# Design review: a nanobody against ribosome-binding factor A

The target is ribosome-binding factor A from the FCB group: MNPRRTQQIANRIQMLVSEILQREISDPRLNTLVVNRVELARDGSFARVYVSSYQTDIDADDVQKVLKKASGFIRKNLAGKLDMRIVPALRFQWDNSVKEGEEILSAIRKLNAEES

The starting nanobody, numbered sequentially along its chain: QVQLVESGGGSVQAGGSLRLSCVASGDTDSLYYMGWFRQAPGKEREGVAALLVDSGNTYYADSVKGRFTVSLDNAKNTVYLQMNSLKPEDTALYYCAAHDEPVKHVLRPEEYAYWGQGTQVTVSA

This is the structural model for those sequences.
């Protein structure tokens, strides 16, 4: 599969999974998640779905466990919306990139604030 | 495959209390939701109360809020419905239901795959 097609499918998966989480699931641990990005395997066999939450009291390990239990349901809903013969398996991953970026910026601010 | 068996139904006067039980057996580790539904004669089946099995979050129909409490004993795979301040309009066949996936609407009967046989609750004036 060429890279342009792969990226188009990944973008569409991101949009559809976001919609499924928000509108098709009542579980508050799942319907408050943000889908940050999707990485589709070159052969289209699976998609890694990166998620996070703005909720500070959410347990990332608990959410990942719930997502694993719910992944079949999400994939079935995706299959009904994604016009493809083979629908990729979904592998969810907690996205730490926003938190890591804030930690780096905080460390830089502390170094610059060495007024001192 | 999951089997559900209700018990605890009966007749009670208005203002009284009953506690329904539902024992789940089979592939119970896969369960996502468990709940209670009811059907009065000539009416459609309606959601009463439900919970998320692993988190304990609960959901109630407006008509039973404050009077009914749903709870789960994971060690016994048993869900309970404590019904207080019962009214004649609570008279119905009460069903236990379960589902092994997320749902869109927790108190809608069409969302649930597994059902018990029902237990009768009759509330006299």
């Amino acid at each position: 599969m060429n890279p342009r097609r792969t990226q188009q499918i990944a973008n569409r998966i991101q949009m559809l999974v976001s919609e499924i989480l928000q509108r098709e699931i009542s579980d508050p641990r799942l319907n408050t998640l943000v889908v940050n990005r999707v990485e589709l395997a070159r052969d289209g066999s699976f998609a890694r779905v990166y998620v996070s939450s703005y909720q500070t009291d959410i347990d990332a390990d608990d959410v990942q466990k719930v997502l694993k239990k719910a992944s079949g349901f999400i994939r079935k809903n995706l299959a009904g919306k994604l016009d493809m013969r083979i629908v990729p398996a979904l592998r969810f991953q907690w996205d730490n990139s926003v938190k890591e970026g804030e930690e780096i910026l905080s460390a830089i601010r502390k170094l610059n604030a060495e007024e001192s | 495959q999951v089997q559900l068996v209700e018990s605890g139904g009966g007749s009670v006067q208005a203002g009284g209390s009953l506690r329904l039980s539902c024992v789940a057996s089979g592939d119970t580790d896969s369960l996502y939701y468990m709940g209670w539904f009811r059907q009065a004669p000539g009416k459609e089946r309606e959601g009463v109360a439900a919970l998320l099995v692993d988190s304990g979050n609960t959901y109630y129909a407006d008509s039973v809020k404050g009077r009914f409490t749903v709870s789960l004993d994971n060690a016994k795979n048993t869900v309970y419905l404590q019904m207080n301040s019962l009214k004649p309009e609570d008279t119905a066949l009460y069903y236990c239901a379960a589902h092994d996936e997320p749902v869109k609407h927790v108190l809608r009967p069409e969302e649930y795959a597994y059902w018990g046989q029902g237990t009768q609750v009759t509330v006299s004036a």

All structures and outcomes here come from computation, and none is measured.

## L52Y + V103I

In the starting nanobody, L52 in CDR2 rests against target D27, and V103 in CDR3 shares a backbone hydrogen bond with target S26. L52Y + V103I probably impairs binding severely, according to the prediction. The mutant has no reliable modelled placement, so contacts cannot show which swap is responsible.

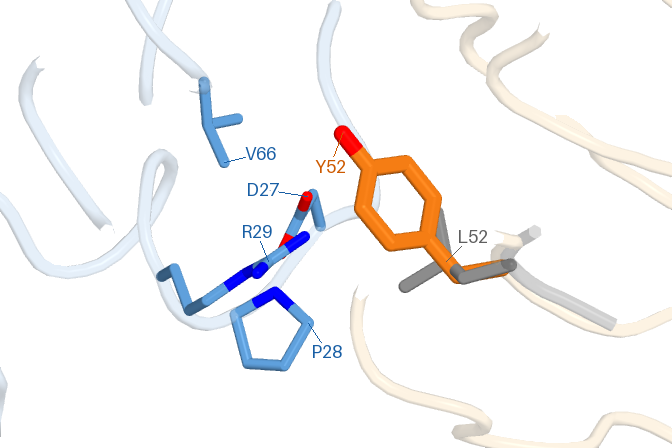
L52Y beside target D27, P28, R29 and V66, with the old side chain gray, the new one orange and target residues blue. Here and below, any dashes link polar atoms that lie close in one sampled model; the text goes by what most predictions agree on, which may be fewer bonds.

## Y33V + Y59N

Binder Y33 grazes target S26 and D27, while Y59 grazes S26 and P28. Seemingly, this mutant's predicted affinity is about the same as the starting design's. Neither smaller residue holds a contact, and binder K104 loses its salt bridge to target E24. Both tyrosines and that bridge appear dispensable here, but the swaps are not kept.

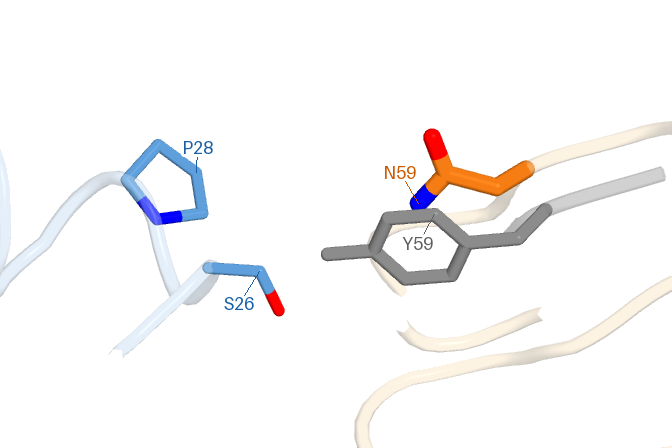
Y59N near target S26 and P28.

## S55E + E101Q

Binder S55 brushes target R29, and E101 lies against target F73 while forming a salt bridge with K76. If S55E + E101Q is made, the nanobody is expected to bind far worse. No dependable complex emerges. Neutral glutamine cannot keep the salt bridge, a plausible cause, although S55E may contribute.

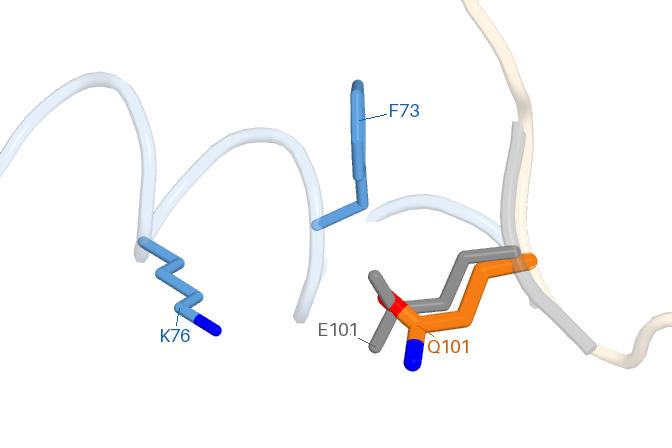
E101Q with target F73 and K76.

## P102L + V103I

Binder P102 sits against target I25, A70 and F73, next to the backbone bond from V103 to target S26. The model suggests that P102L + V103I greatly impairs binding. It leaves the mutant's position unresolved. Proline may both fit this hydrophobic patch and hold the neighboring backbone in place, though its swap is not tested alone.

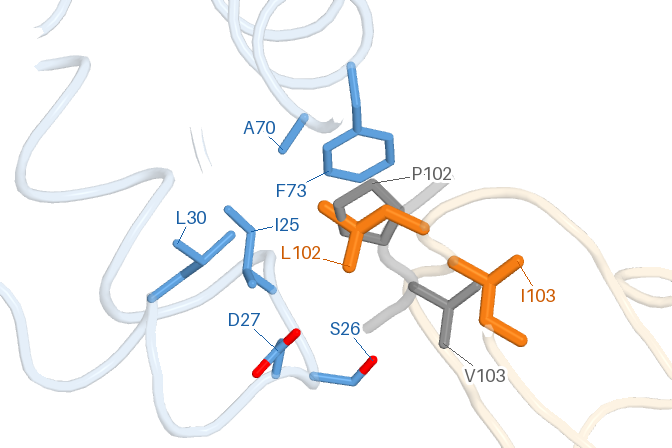
P102L + V103I among target I25, S26, A70 and F73.

## L52Y + G56R + N57Y

In CDR2, L52 contacts target D27, G56 has no lasting partner, and N57 just reaches target P28. This mutant's computed affinity appears lower than that of the starting design, which remains the best design so far.

Y52 stays against D27 and hydrogen-bonds to its backbone and to target S26. Y57 lies on target P28 and R29, while R56 stays free. These added contacts do not explain the decline.

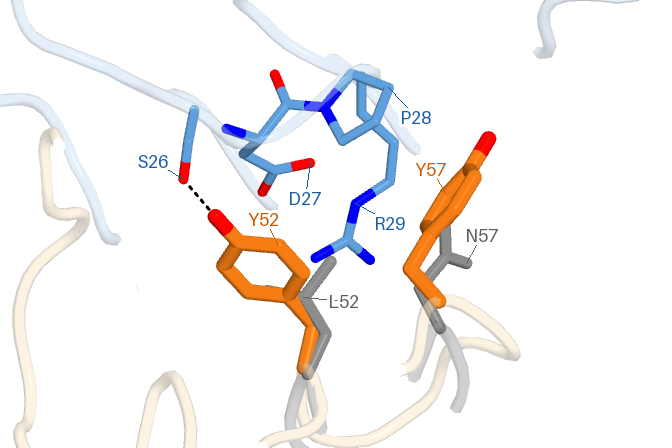
L52Y + N57Y along target S26, D27, P28 and R29.

## L52Y + N57Y + V103I

Binder L52 leans on target D27, N57 skims P28, and V103 pairs with the S26 backbone. If all three swaps are made, the nanobody is predicted to bind much worse. There is no trustworthy arrangement to inspect. L52Y is a recurring suspect, though always accompanied by other swaps.

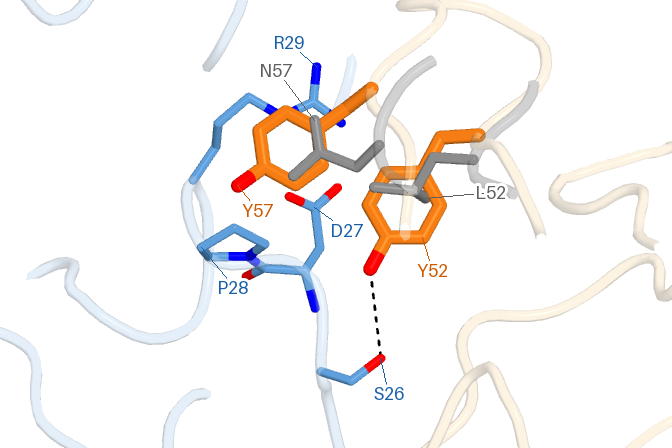
L52Y + N57Y beside the target stretch from S26 to R29.

## Y33R + Y59W

Binder Y33 and Y59 make only glancing contact with target S26, and with D27 and P28 respectively. Y33R + Y59W probably weakens binding sharply, as modelled. The mutant finds no convincing place on the target. Since valine and asparagine are tolerated at these positions, the added charge or bulk is a likelier cause than the missing tyrosines.

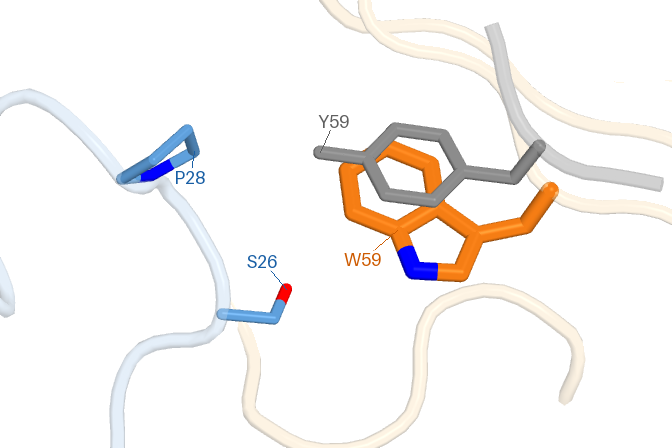
Y59W near target S26 and P28.

## G56R + N57Y

Binder G56 holds no contact, and N57 only brushes target P28. Seemingly, this mutant's predicted affinity is higher than the starting design's, and it becomes the best design so far.

Y57 lies against target P28 and R29, while R56 has no steady partner. An aromatic ring suits the surfaces of proline and arginine, making Y57 the likelier contributor, though it is not isolated. The same pair with L52Y added fares worse than the start, which identifies L52Y as harmful in that setting.

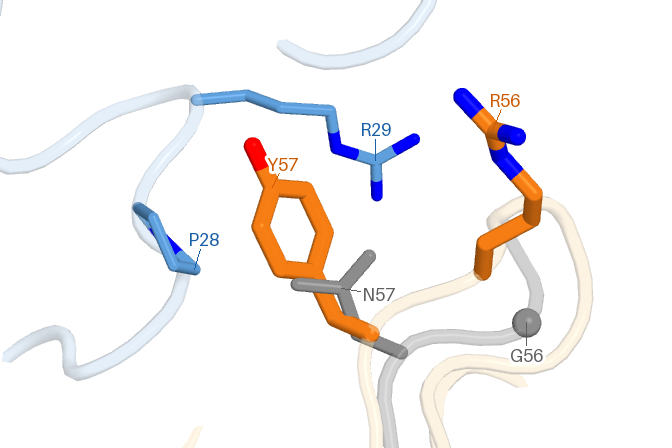
G56R + N57Y with target P28 and R29.

## R56G + V103I

Binder R56, which has no steady partner, reverts to glycine, and V103, bonded to the target S26 backbone, grows by one carbon. If R56G + V103I is made, the nanobody is expected to bind better. The best design so far now carries N57Y + V103I.

I103 keeps the backbone bond, and G56 makes no lasting contact. Binder Y33 and Y59 gain hydrogen bonds to the S26 backbone, with Y59 also resting against that residue. Isoleucine, β-branched like valine, may subtly adjust the fit, but the two swaps cannot be separated. This design also differs from the much poorer L52Y + N57Y + V103I only at position 52, again implicating that tyrosine.

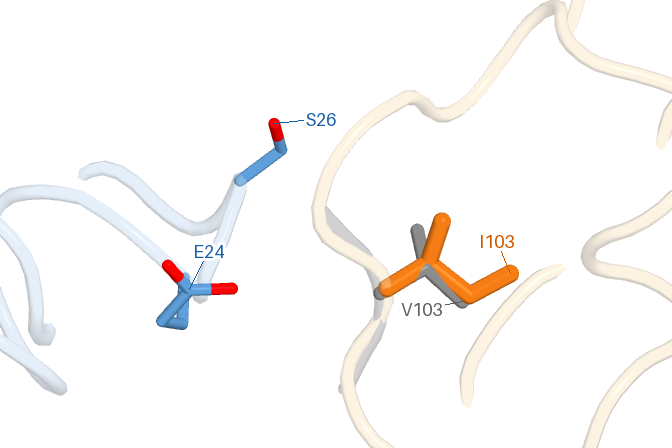
V103I beside target E24 and S26.

## T28I + L52Y

Binder T28 in CDR1 has no regular contact with the target, whereas L52 meets target D27. T28I + L52Y probably causes a large loss of binding in the model. The complex is too uncertain to read. L52Y's earlier cost may recur here, leaving the effect of T28I unknown.

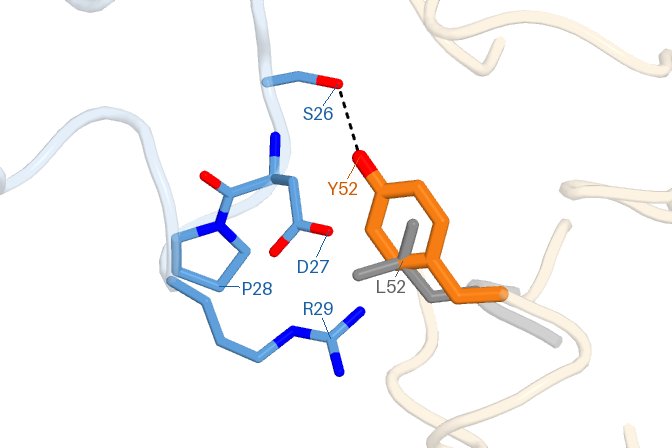
L52Y with target S26, D27, P28 and R29.

## L52Y + G56R + D100L

Of these binder residues, only L52 consistently touches the target, at D27; G56 and CDR3's D100 do not. This mutant's computed affinity seems far lower than that of the best design so far.

Y52 hydrogen-bonds to target S26 and D27 and lies against D27 and P28, and R56 forms a salt bridge with target D57. Binder Y32 reaches target V66, and I103 adds a bond to S26. However, binder Y33 and Y59 lose their hold on S26. Y52 may compete with them for this loop, and replacing D100 could also disturb CDR3.

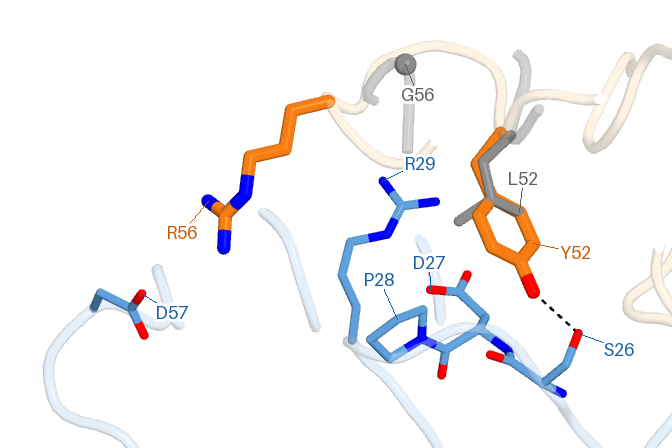
L52Y + G56R with target S26 to R29 and D57.

## L52Y + V106T

Binder L52 sits on target D27, and V106 in CDR3 lightly touches target S26. If L52Y + V106T is made, predicted binding is far worse. No reliable binding geometry results. This fits the other Y52 mutants and says little about a polar threonine at 106.

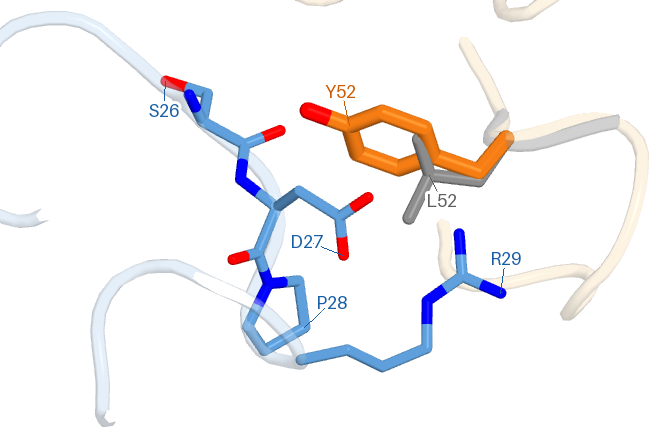
L52Y near target S26 to R29, with the mutant laid onto the earlier design's pose.

## L52Y + H99N

The swap at binder L52, against target D27, now accompanies one at H99, a CDR3 residue without a stable target contact. L52Y + H99N is predicted to impair binding heavily. The model cannot place this mutant with confidence, and any effect of H99N is obscured by L52Y.

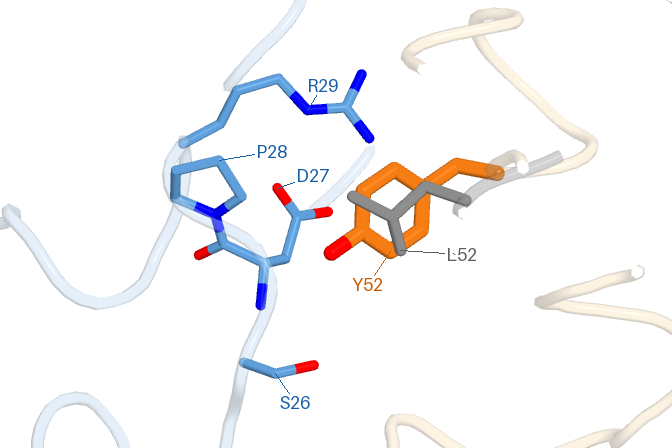
L52Y beside target S26, D27, P28 and R29.

## P102R + I103Y

Binder P102 occupies the patch formed by target I25, A70 and F73, and I103 pairs with the S26 backbone. Seemingly, the mutant's modelled affinity is far below that of the best design so far. Its contacts cannot be assigned reliably. A long, charged arginine is plausibly a poor substitute for compact proline, consistent with the P102L mutant, though tyrosine at 103 may also interfere.

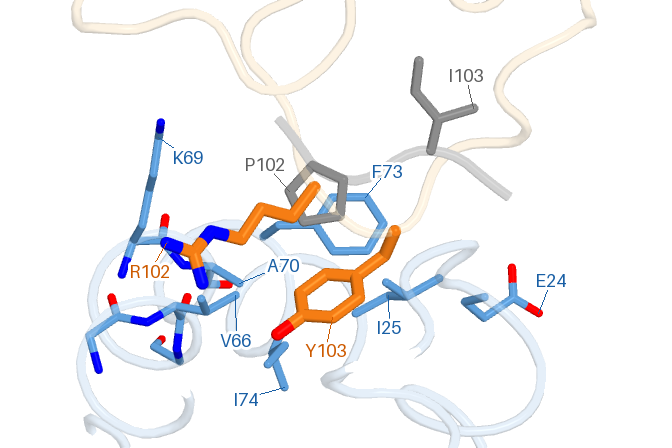
P102R + I103Y laid onto the earlier design's pose, near target E24, I25, A70 and F73.

## Y32R + Y59F

Binder Y32 in CDR1 hydrogen-bonds to target D27 and lies against D27 and K69, while Y59 touches target S26 and bonds to its backbone. If both swaps are made, the nanobody is expected to bind much worse.

It docks differently, with R32 bonding to target S26 and F59 resting on P28. Losing Y32's contacts may release the original orientation, but phenylalanine also removes the hydroxyl at 59.

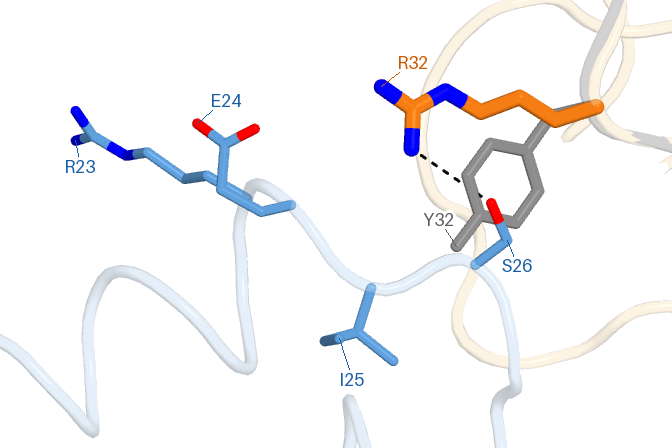
Y32R near target R23, E24, I25 and S26, with the old binder laid onto the new pose.

## Y32Q + Y57F

Binder Y32 spans target D27 and K69, and Y57 covers target P28. Y32Q + Y57F probably impairs binding greatly, by the computation. No credible complex is found. Phenylalanine preserves the ring at 57 whereas glutamine removes it at 32, so Y32Q is the stronger suspect, though unproven.

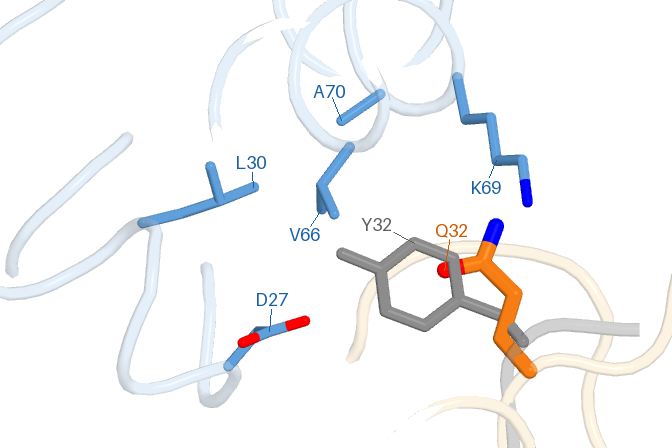
Y32Q among target D27, L30, V66, K69 and A70.

## Y33A + L52W + G56R

Binder Y33 hydrogen-bonds to the target S26 backbone, L52 rests on D27, and G56 has no steady partner. This mutant's predicted affinity appears higher than that of the best design so far, and all three swaps are kept.

W52 covers target S26 and D27, while A33 and R56 hold no contacts. The backbones of binder V53 and D54 now hydrogen-bond to target R29, replacing D54's salt bridge. Binder Y32 gains contact with target V66, and Y59 lets go of S26. Bulk alone therefore cannot explain the Y52 results. Every Y52 mutant retains Y33, so alanine may make room for a large ring, but no mutant tests this separately.

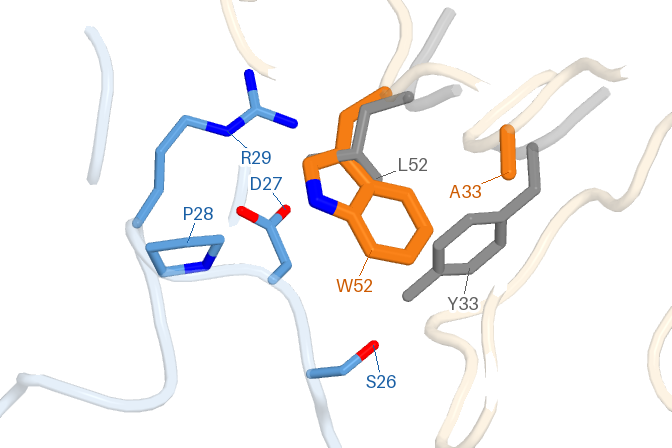
Y33A + L52W with target S26, D27, P28 and R29.

## Y33A + L52W + G56R + N57Y + V103I

The best design overall carries these five swaps: QVQLVESGGGSVQAGGSLRLSCVASGDTDSLYAMGWFRQAPGKEREGVAALWVDSRYTYYADSVKGRFTVSLDNAKNTVYLQMNSLKPEDTALYYCAAHDEPIKHVLRPEEYAYWGQGTQVTVSA

It is predicted to bind far better than the starting nanobody, and its interface is modelled with confidence.

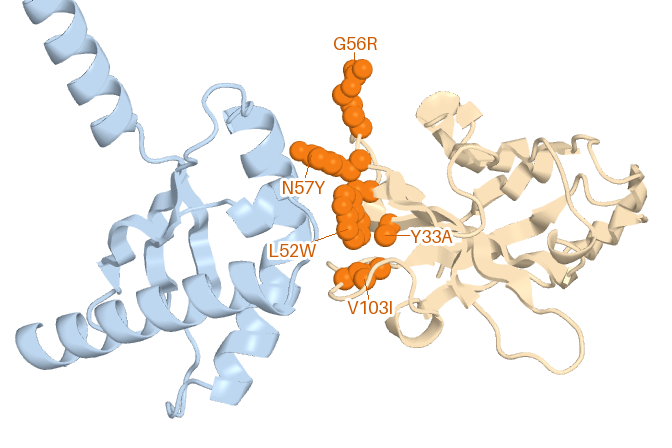
The whole final complex, with the target pale blue, the binder pale orange and side chains that differ from the start shown as orange spheres.

The predictions favor a binder that grips the target from I25 to R29 and reaches the helix bearing V66 to K76. In CDR3, that means a compact proline at 102 against target I25, A70 and F73, and an acidic residue at 101 for K76. A β-branched residue at 103 pairs its backbone with target S26, while binder K104 rests on E24. In CDR1, they favor tyrosine at 32 against target D27 and V66, with the L31 backbone bonded to K69.

In CDR2, they favor tyrosine at 57 over target P28 and R29, and tryptophan at 52 over S26 and D27, accompanied by a small residue at 33. The backbone at 53 and 54 should stay available to target R29. Arginine at 56 has no demonstrated benefit of its own.

The predictions argue against tyrosine at 52, at least alongside Y33, even when it adds hydrogen bonds. They also disfavor Y33R + Y59W and every mutant that replaces binder Y32, E101 or P102, although each of those warnings rests on paired swaps.